# Mutating a nanobody against a phage ABA sandwich domain

The target was a phage ABA sandwich domain-containing protein from Pseudomonadota.

Target sequence: MDDRELLELAAKAAGIVVQWKEDGRSFQVVRGLPFTWNPLTDDGDALRLAAGLCLNVLSSEACVVVEDEKGVECIEYFYGPEDYTSGWRRAIVRAAAAIGRAM

Starting nanobody, numbered sequentially along the chain: EVQLVESGGGVVQPGGSLRLSCAASGFTFSLYAMYWYRQAAGIERELIAAILPGGSAGYVDSVKGRFTISRDNSENTMYLQMNSLRAEDTGLYYCARPRDSGGGYNNDEYDIWGQGTLVTVSS

Folding the sequences together gives this model.
Amino acid sequence: MDDRELLELAAKAAGIVVQWKEDGRSFQVVRGLPFTWNPLTDDGDALRLAAGLCLNVLSSEACVVVEDEKGVECIEYFYGPEDYTSGWRRAIVRAAAAIGRAM
Amino acid sequence: EVQLVESGGGVVQPGGSLRLSCAASGFTFSLYAMYWYRQAAGIERELIAAILPGGSAGYVDSVKGRFTISRDNSENTMYLQMNSLRAEDTGLYYCARPRDSGGGYNNDEYDIWGQGTLVTVSS
Repeated sequence: MDDRELLELAAKAAGIVVQWKEDGRSFQVVRGLPFTWNPLTDDGDALRLAAGLCLNVLSSEACVVVEDEKGVECIEYFYGPEDYTSGWRRAIVRAAAAIGRAM
Repeated sequence: EVQLVESGGGVVQPGGSLRLSCAASGFTFSLYAMYWYRQAAGIERELIAAILPGGSAGYVDSVKGRFTISRDNSENTMYLQMNSLRAEDTGLYYCARPRDSGGGYNNDEYDIWGQGTLVTVSS
């Protein structure tokens, strides 16, 4: 699943209206106003996505596991400390996308 | 009880500035997007600015570059700094909270509104 598909499904789960620019940037539309939105690259967007969906985030030195109470579970493996935040964001987005796909 | 109380309105000359405040209570302010609307006489309320929980701000074209929306989550307060005021900015200014929190950012059908604060830009 490519990043655009992940973001569209994650937005569906969160009730976010997504708009895309020709250069590939993603925006949420709130009351007709566009705001930059990309939980794969923005820590705050990822954290708010996880919180809004009540996702559990379980992390260790080797991986992060993101899950919900309904059986969604996503794992990202780390290959060093520099992967921690990007791995967290990706696991969160993948879990949100799985929720959106099941809707 | 959810309450929103606007203040800071007044009479100002064109080119002047005002700072509006919206004091919020009765809910977890930091989780909600917040909005400023205005209503001129004989016109429906119009959205002018929005600020998301993370602090990202958005504006309609008519106020871009002149108005700045901000929030202080520790004070449960949203602000609107209005600069370079024009006669067409005259109106009643409302703060509003969406009915639902989180990433939903719903339409305005069931927003919770303050009583408004009057801004008059006299020529």

All structures and outcomes were computed rather than measured, with each effect judged by comparing predicted interfaces.

## CDR2 and CDR3 at the target surface

Round 1 made G58S in CDR2, where the glycine had only grazed target L33 and F35. Predicted affinity fell, and the starting design remained the incumbent. The serine rested against both residues and hydrogen-bonded to the backbone of target P34, but binder Y35, L47 and L52 lost their packing with target V30, R31 and Q28, respectively. Making room for even a small side chain may have shifted the binder off those contacts.

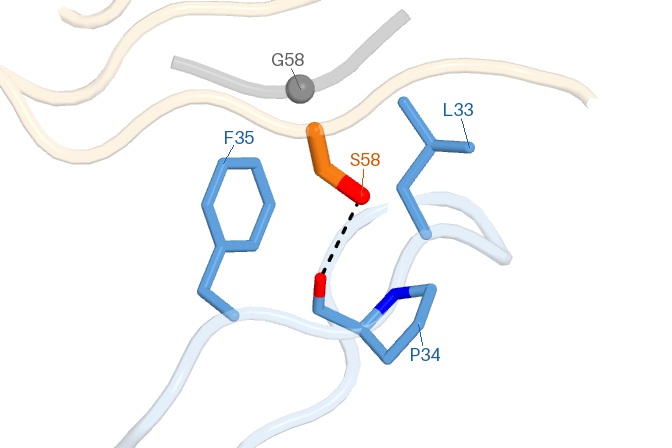
G58S beside target L33, P34 and F35, with the old residue in gray, the new one in orange and the target's residues in blue. Throughout, dashed lines are the polar contacts of just the one model drawn; the text follows the consensus of the predictions, so the two can differ.

Round 2 tested P98W, replacing a CDR3 proline in faint contact with target R31. The mutation was computed to be strongly unfavorable. The variant could not be placed reliably on the target, perhaps because the indole was too bulky or because the proline had helped shape the loop.

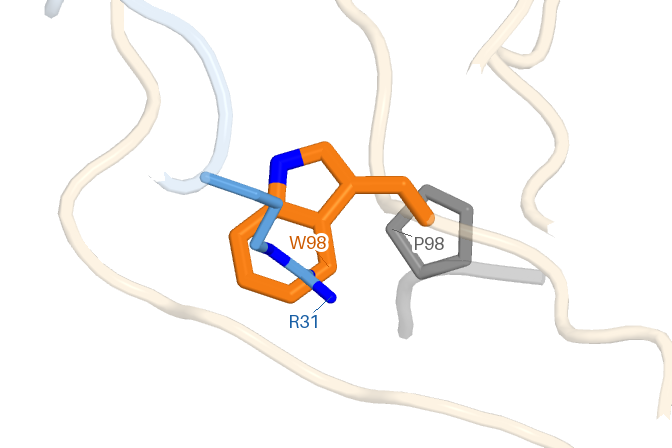
P98W near target R31, with the variant laid onto the earlier pose.

Round 3 combined S56I in CDR2 with G104A and D108S in CDR3. All the old contacts were light: S56 with target F35, G104 with target A14 and G15, and D108 with target R31. The variant came out behind in the prediction. Binder I56 leaned on target F35 and binder N106 gained packing with target V30, while A104 had no lasting contact and S108 still brushed target R31. The added packing did not explain the loss, and no single mutation could be blamed.

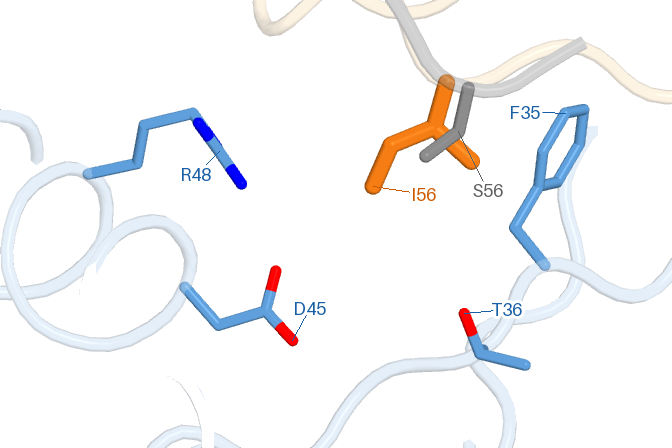
S56I with target F35, T36, D45 and R48.

In round 4, G102N replaced a CDR3 glycine that had no consistent contact with the target. Predicted affinity was essentially unchanged, and the mutation was not kept. The asparagine reached target G52, in a helix, but a polar amide may have gained too little there to repay the cost of shedding water.

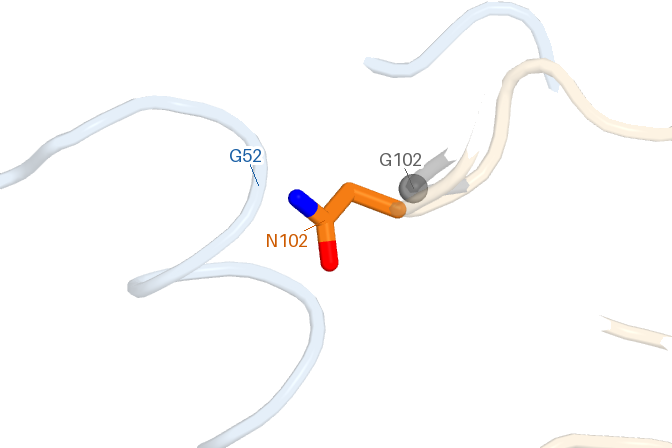
G102N with target G52.

Round 5 made L52Y in CDR2, where the leucine lay against target strand residues Q28, V30 and F35. Predicted affinity fell sharply. No dependable binding mode emerged, and the longer, rigid aromatic side chain may not have fitted the space that leucine filled.

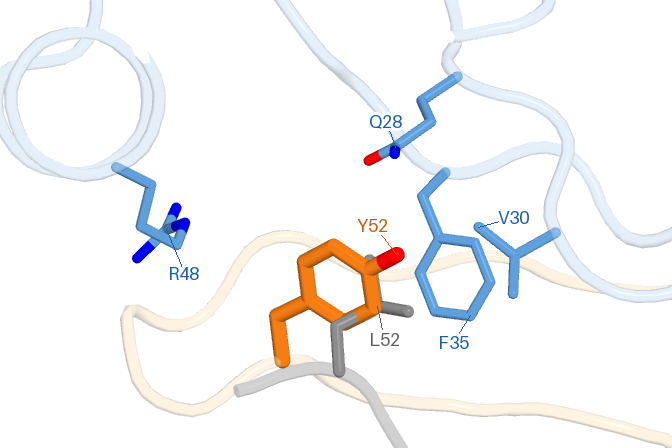
L52Y among target Q28, V30, F35 and R48.

Round 6 introduced D108P at a CDR3 aspartate on the fringe of target R31. The variant came out level in the prediction, so the incumbent stayed. Proline kept the same marginal contact, suggesting that the negative charge at this position contributed little.

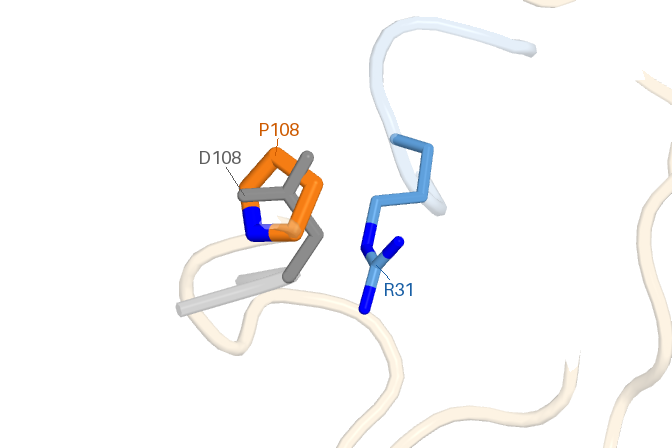
D108P beside target R31.

Round 7 tried G54L at a CDR2 glycine that skimmed target R48. Predicted affinity decreased. The variant's placement was too uncertain to read contacts from. Leucine may have crowded the target helix or strained a turn that relied on glycine's backbone freedom.

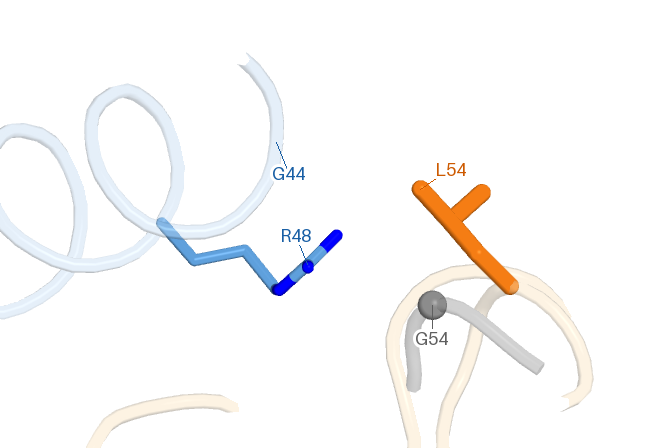
G54L with target G44 and R48.

Round 8 made L52E, exchanging the leucine that contacted target Q28, V30 and F35 for an acid. The variant came out far behind in the prediction, with no trustworthy pose. A carboxylate is costly to bury, and the target's valine and phenylalanine probably offered it little in return.

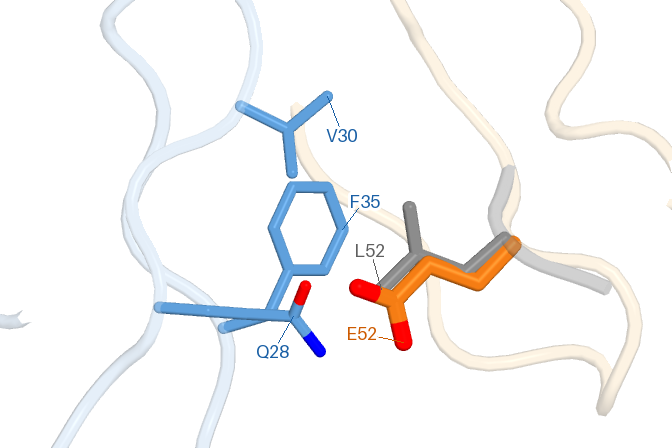
L52E laid onto the earlier pose, with target Q28, V30 and F35.

In round 9, N106F replaced a CDR3 asparagine that lightly touched target R31. This was computed to be unfavorable. The backbone of F106 hydrogen-bonded to target R31, but binder L52 lost its packing with target Q28. The new ring found no packing partner, so it may have added bulk without any hydrophobic benefit.

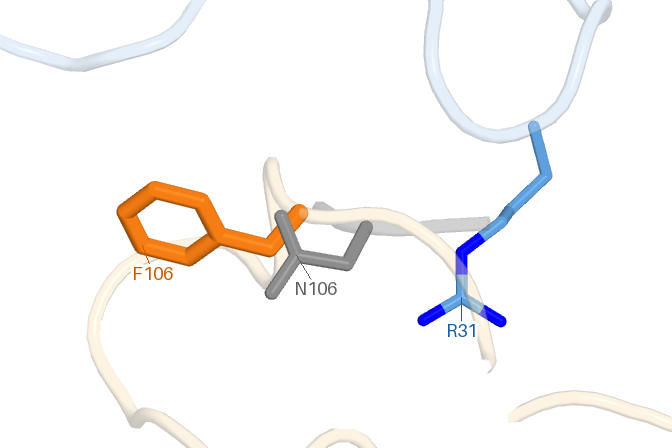
N106F beside target R31.

## Around target L33 and F35

Round 10 changed CDR2 with A50I, P53E and G58L. Binder A50 and G58 had been in slight contact with target L33 and F35, while P53 had no regular partner. Predicted affinity decreased steeply, and the complex could not be modelled with confidence. Crowding at positions 50 and 58 was a plausible cause, though it could not be separated from the swap of a proline for a charged residue.

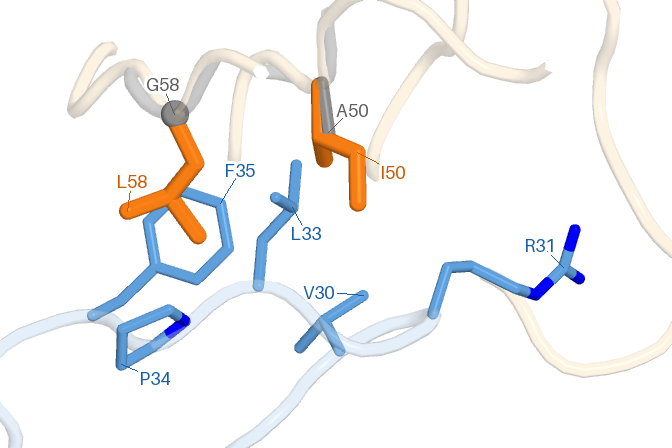
G58L and A50I laid onto the earlier pose, with target V30, R31, L33, P34 and F35.

Round 11 tested A57Y, at a CDR2 alanine that just reached target F35. It was computed to be highly unfavorable, and the binder's position on the target became uncertain. Aromatic rings can stack well, but this site may have lacked the room or the angle for it.

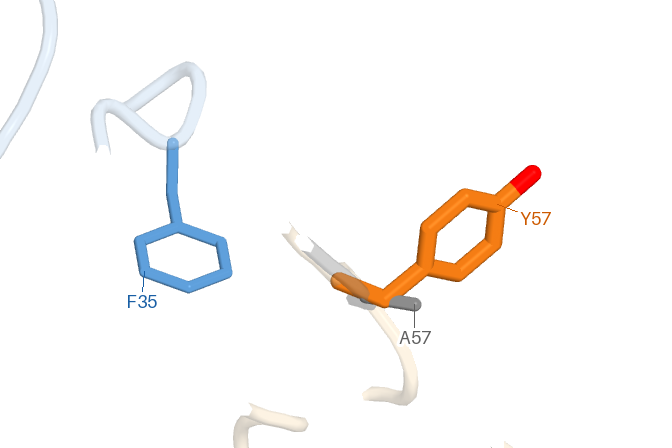
A57Y next to target F35.

Round 12 made G58Q at the glycine bordering target L33 and F35. Predicted affinity fell by a wide margin, and no reliable arrangement was found. Since serine had cost less than the longer glutamine, the likely problem was a shortage of space where CDR2 passed the target.

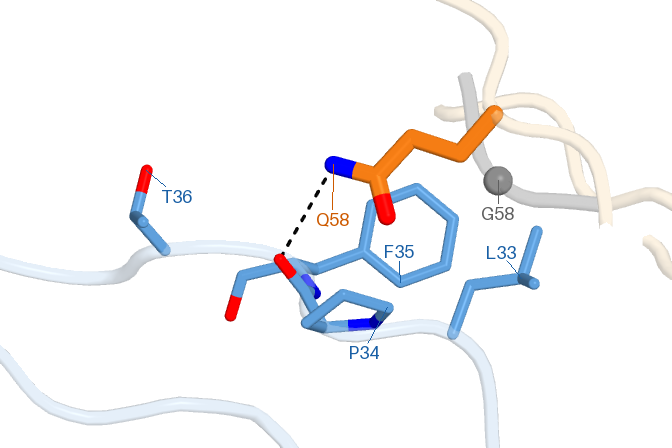
G58Q with target L33, P34, F35 and T36.

## Target R31 and the neighboring strands

In round 13, D108E lengthened the acidic side chain that sat loosely by target R31. Predicted affinity held steady, and the incumbent was retained. Glutamate did settle against the arginine, but no salt bridge appeared. As with proline, the position seemed too peripheral to matter much.

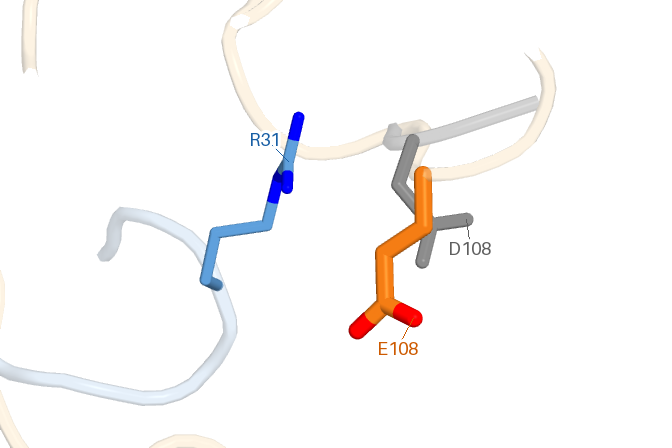
D108E beside target R31.

Round 14 combined L52W, G58V and Y59I in CDR2. The leucine had rested on target Q28, V30 and F35, the glycine had grazed target L33 and F35, and the tyrosine had brushed target L33. The set came out far behind in the prediction and gave no credible docking geometry. Added bulk at 52 and 58 was a likely cause given the earlier single mutations, while the effect of Y59I remained unknown.

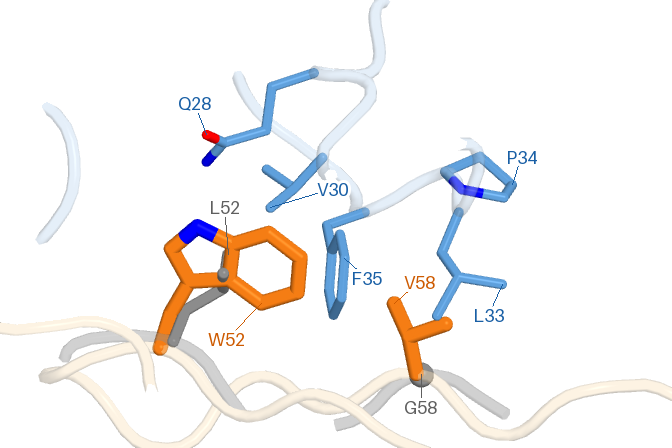
L52W and G58V laid onto the earlier pose, with target Q28, V30, L33, P34 and F35.

Round 15 joined L52W to G104H and N106W in CDR3. Besides the leucine's contacts with target Q28, V30 and F35, this involved the faint ones of G104 with target A14 and G15 and of N106 with target R31. There was a large decrease in predicted affinity, and the pose was unresolved. Losing the leucine might have been enough, but the larger CDR3 side chains could also have interfered.

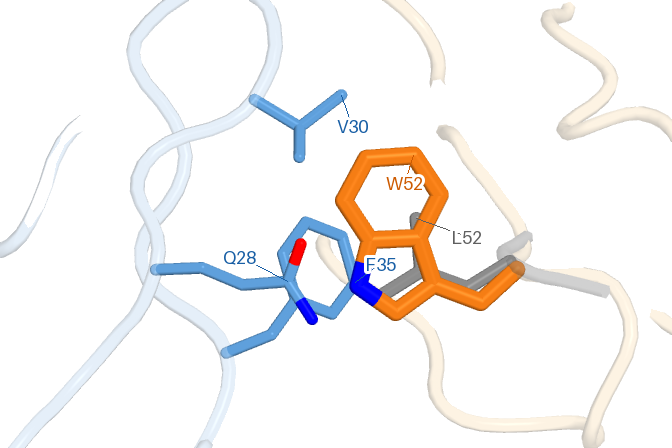
L52W laid onto the earlier pose, with target Q28, V30 and F35.

Round 16 tried L52V, placing a shorter hydrophobic residue where leucine met target Q28, V30 and F35. The change was computed to be strongly unfavorable, with no well-defined complex. Valine branches close to the backbone and may have fallen short of the surface. Together with tyrosine and glutamate, it suggested that this site depended on leucine's shape as well as its nonpolar character.

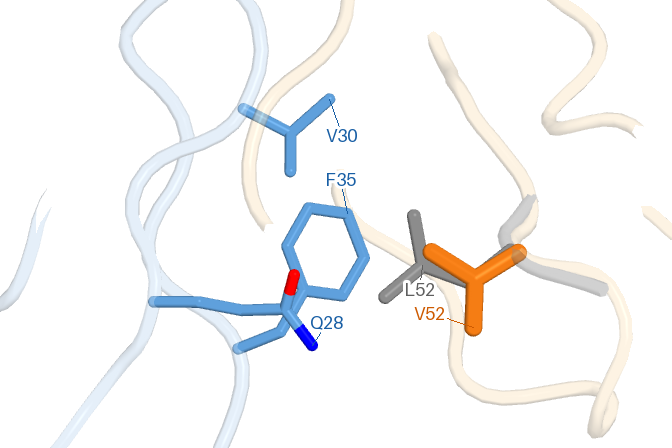
L52V laid onto the earlier pose, with target Q28, V30 and F35.

## The three CDRs along the target's strands and helix

Round 17 made Y35F in CDR1 with Y105N and D108F in CDR3. Binder Y35 had lain against target V30 and R31, Y105 against target V30, and D108 at the edge of target R31. The combination was computed to be neutral and was not carried forward. The binder's new F35 preserved the tyrosine's packing, hinting that the hydroxyl was dispensable. N105 traded packing on target V30 for a backbone hydrogen bond to target R31, and F108 stayed marginal. Gains and losses may have cancelled.

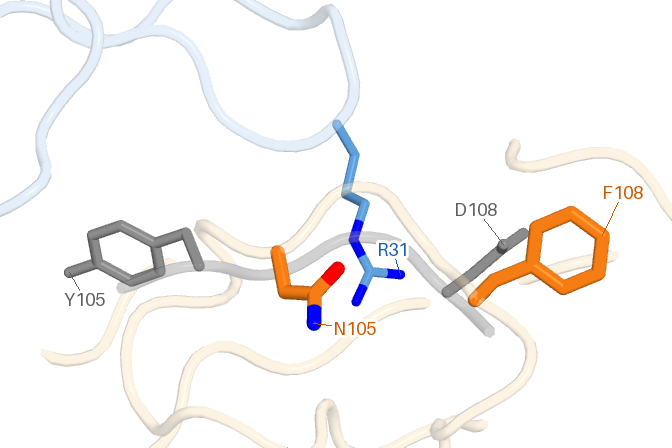
Y105N and D108F near target R31, with the old binder laid onto the new pose.

Round 18 made A33Y in CDR1, S56E in CDR2 and G104S in CDR3. Binder A33 had lacked a stable contact, S56 had brushed target F35, and G104 had skimmed target A14 and G15. Predicted affinity rose, and this variant became the incumbent.

Binder Y33 hydrogen-bonded to target Q28 and lay against target V30 and R48. E56 stretched along target F35 and T36, hydrogen-bonding to both the backbone and the side chain of the threonine, while S104 had no persistent contact. Elsewhere, binder N106 gained packing with target V30, and binder L52 gave up target Q28 and V30, which Y33 now contacted. The tyrosine and glutamate plausibly helped by spanning gaps and pairing packing with hydrogen bonds, but none of the mutations was tested alone.

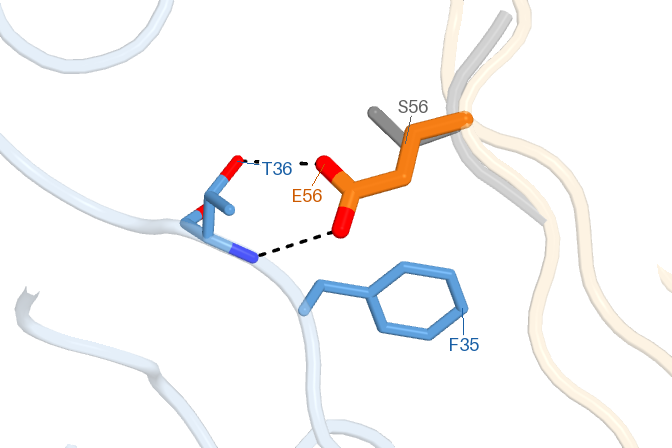
S56E with target F35 and T36, with the old binder laid onto the new pose.

Round 19 added G102V to this incumbent, in which the CDR3 glycine lightly touched target R48. Predicted affinity increased, and the mutation was kept. The valine sat against target G52, binder Y105 gained packing with target I16, and binder N106 lost its packing with target V30. A glycine in a helix leaves a shallow surface that a compact nonpolar side chain may cover at less cost than an amide. Asparagine had reached the same spot without a predicted gain, although in a different background.

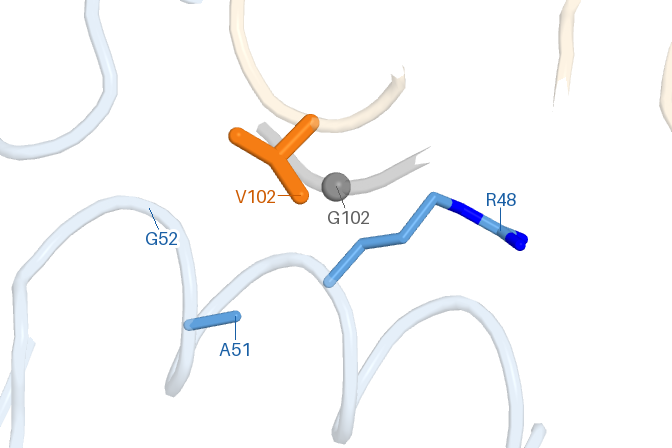
G102V with target R48, A51 and G52.

## The whole interface

The best design carried A33Y, S56E, G102V and G104S. It came out far ahead of the starting nanobody in the prediction, though its interface was modelled with only moderate confidence.

Final sequence: EVQLVESGGGVVQPGGSLRLSCAASGFTFSLYYMYWYRQAAGIERELIAAILPGGEAGYVDSVKGRFTISRDNSENTMYLQMNSLRAEDTGLYYCARPRDSVGSYNNDEYDIWGQGTLVTVSS

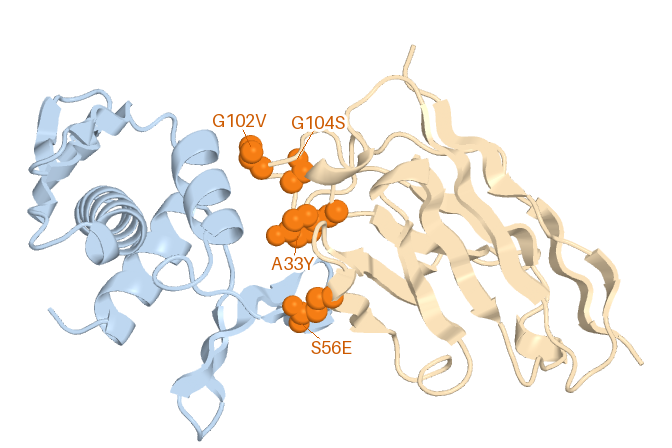
The final complex, with the target in pale blue, the binder in pale orange and the side chains that differ from the start as orange spheres.

The predictions favored a binder that surrounded target R31. In the final model, binder D111 formed a salt bridge with it, framework Y37 hydrogen-bonded to it, and Y35 and framework L47 packed against it. The CDR3 backbone added hydrogen bonds to the arginine at S104, Y105 and N107, while binder N106 bonded to the target backbone at V29 and R31. Binder Y37, L47 and D111 were never mutated, so their importance was inferred from contacts alone.

Around that center, the predictions favored leucine at binder position 52 against target F35 and a compact hydrophobic residue at 102 against target G52. They also favored, as a set that included S104, a tyrosine at 33 reaching target Q28, V30 and R48 and a glutamate at 56 hydrogen-bonding to target T36. Binder position 108 tolerated change without benefit. The changes to avoid, according to the predictions, were an aromatic, acidic or shorter replacement for L52, bulky rings at P98 or N106, and larger residues at G54, A57 and G58, where light contact with the target did not appear to mean spare room.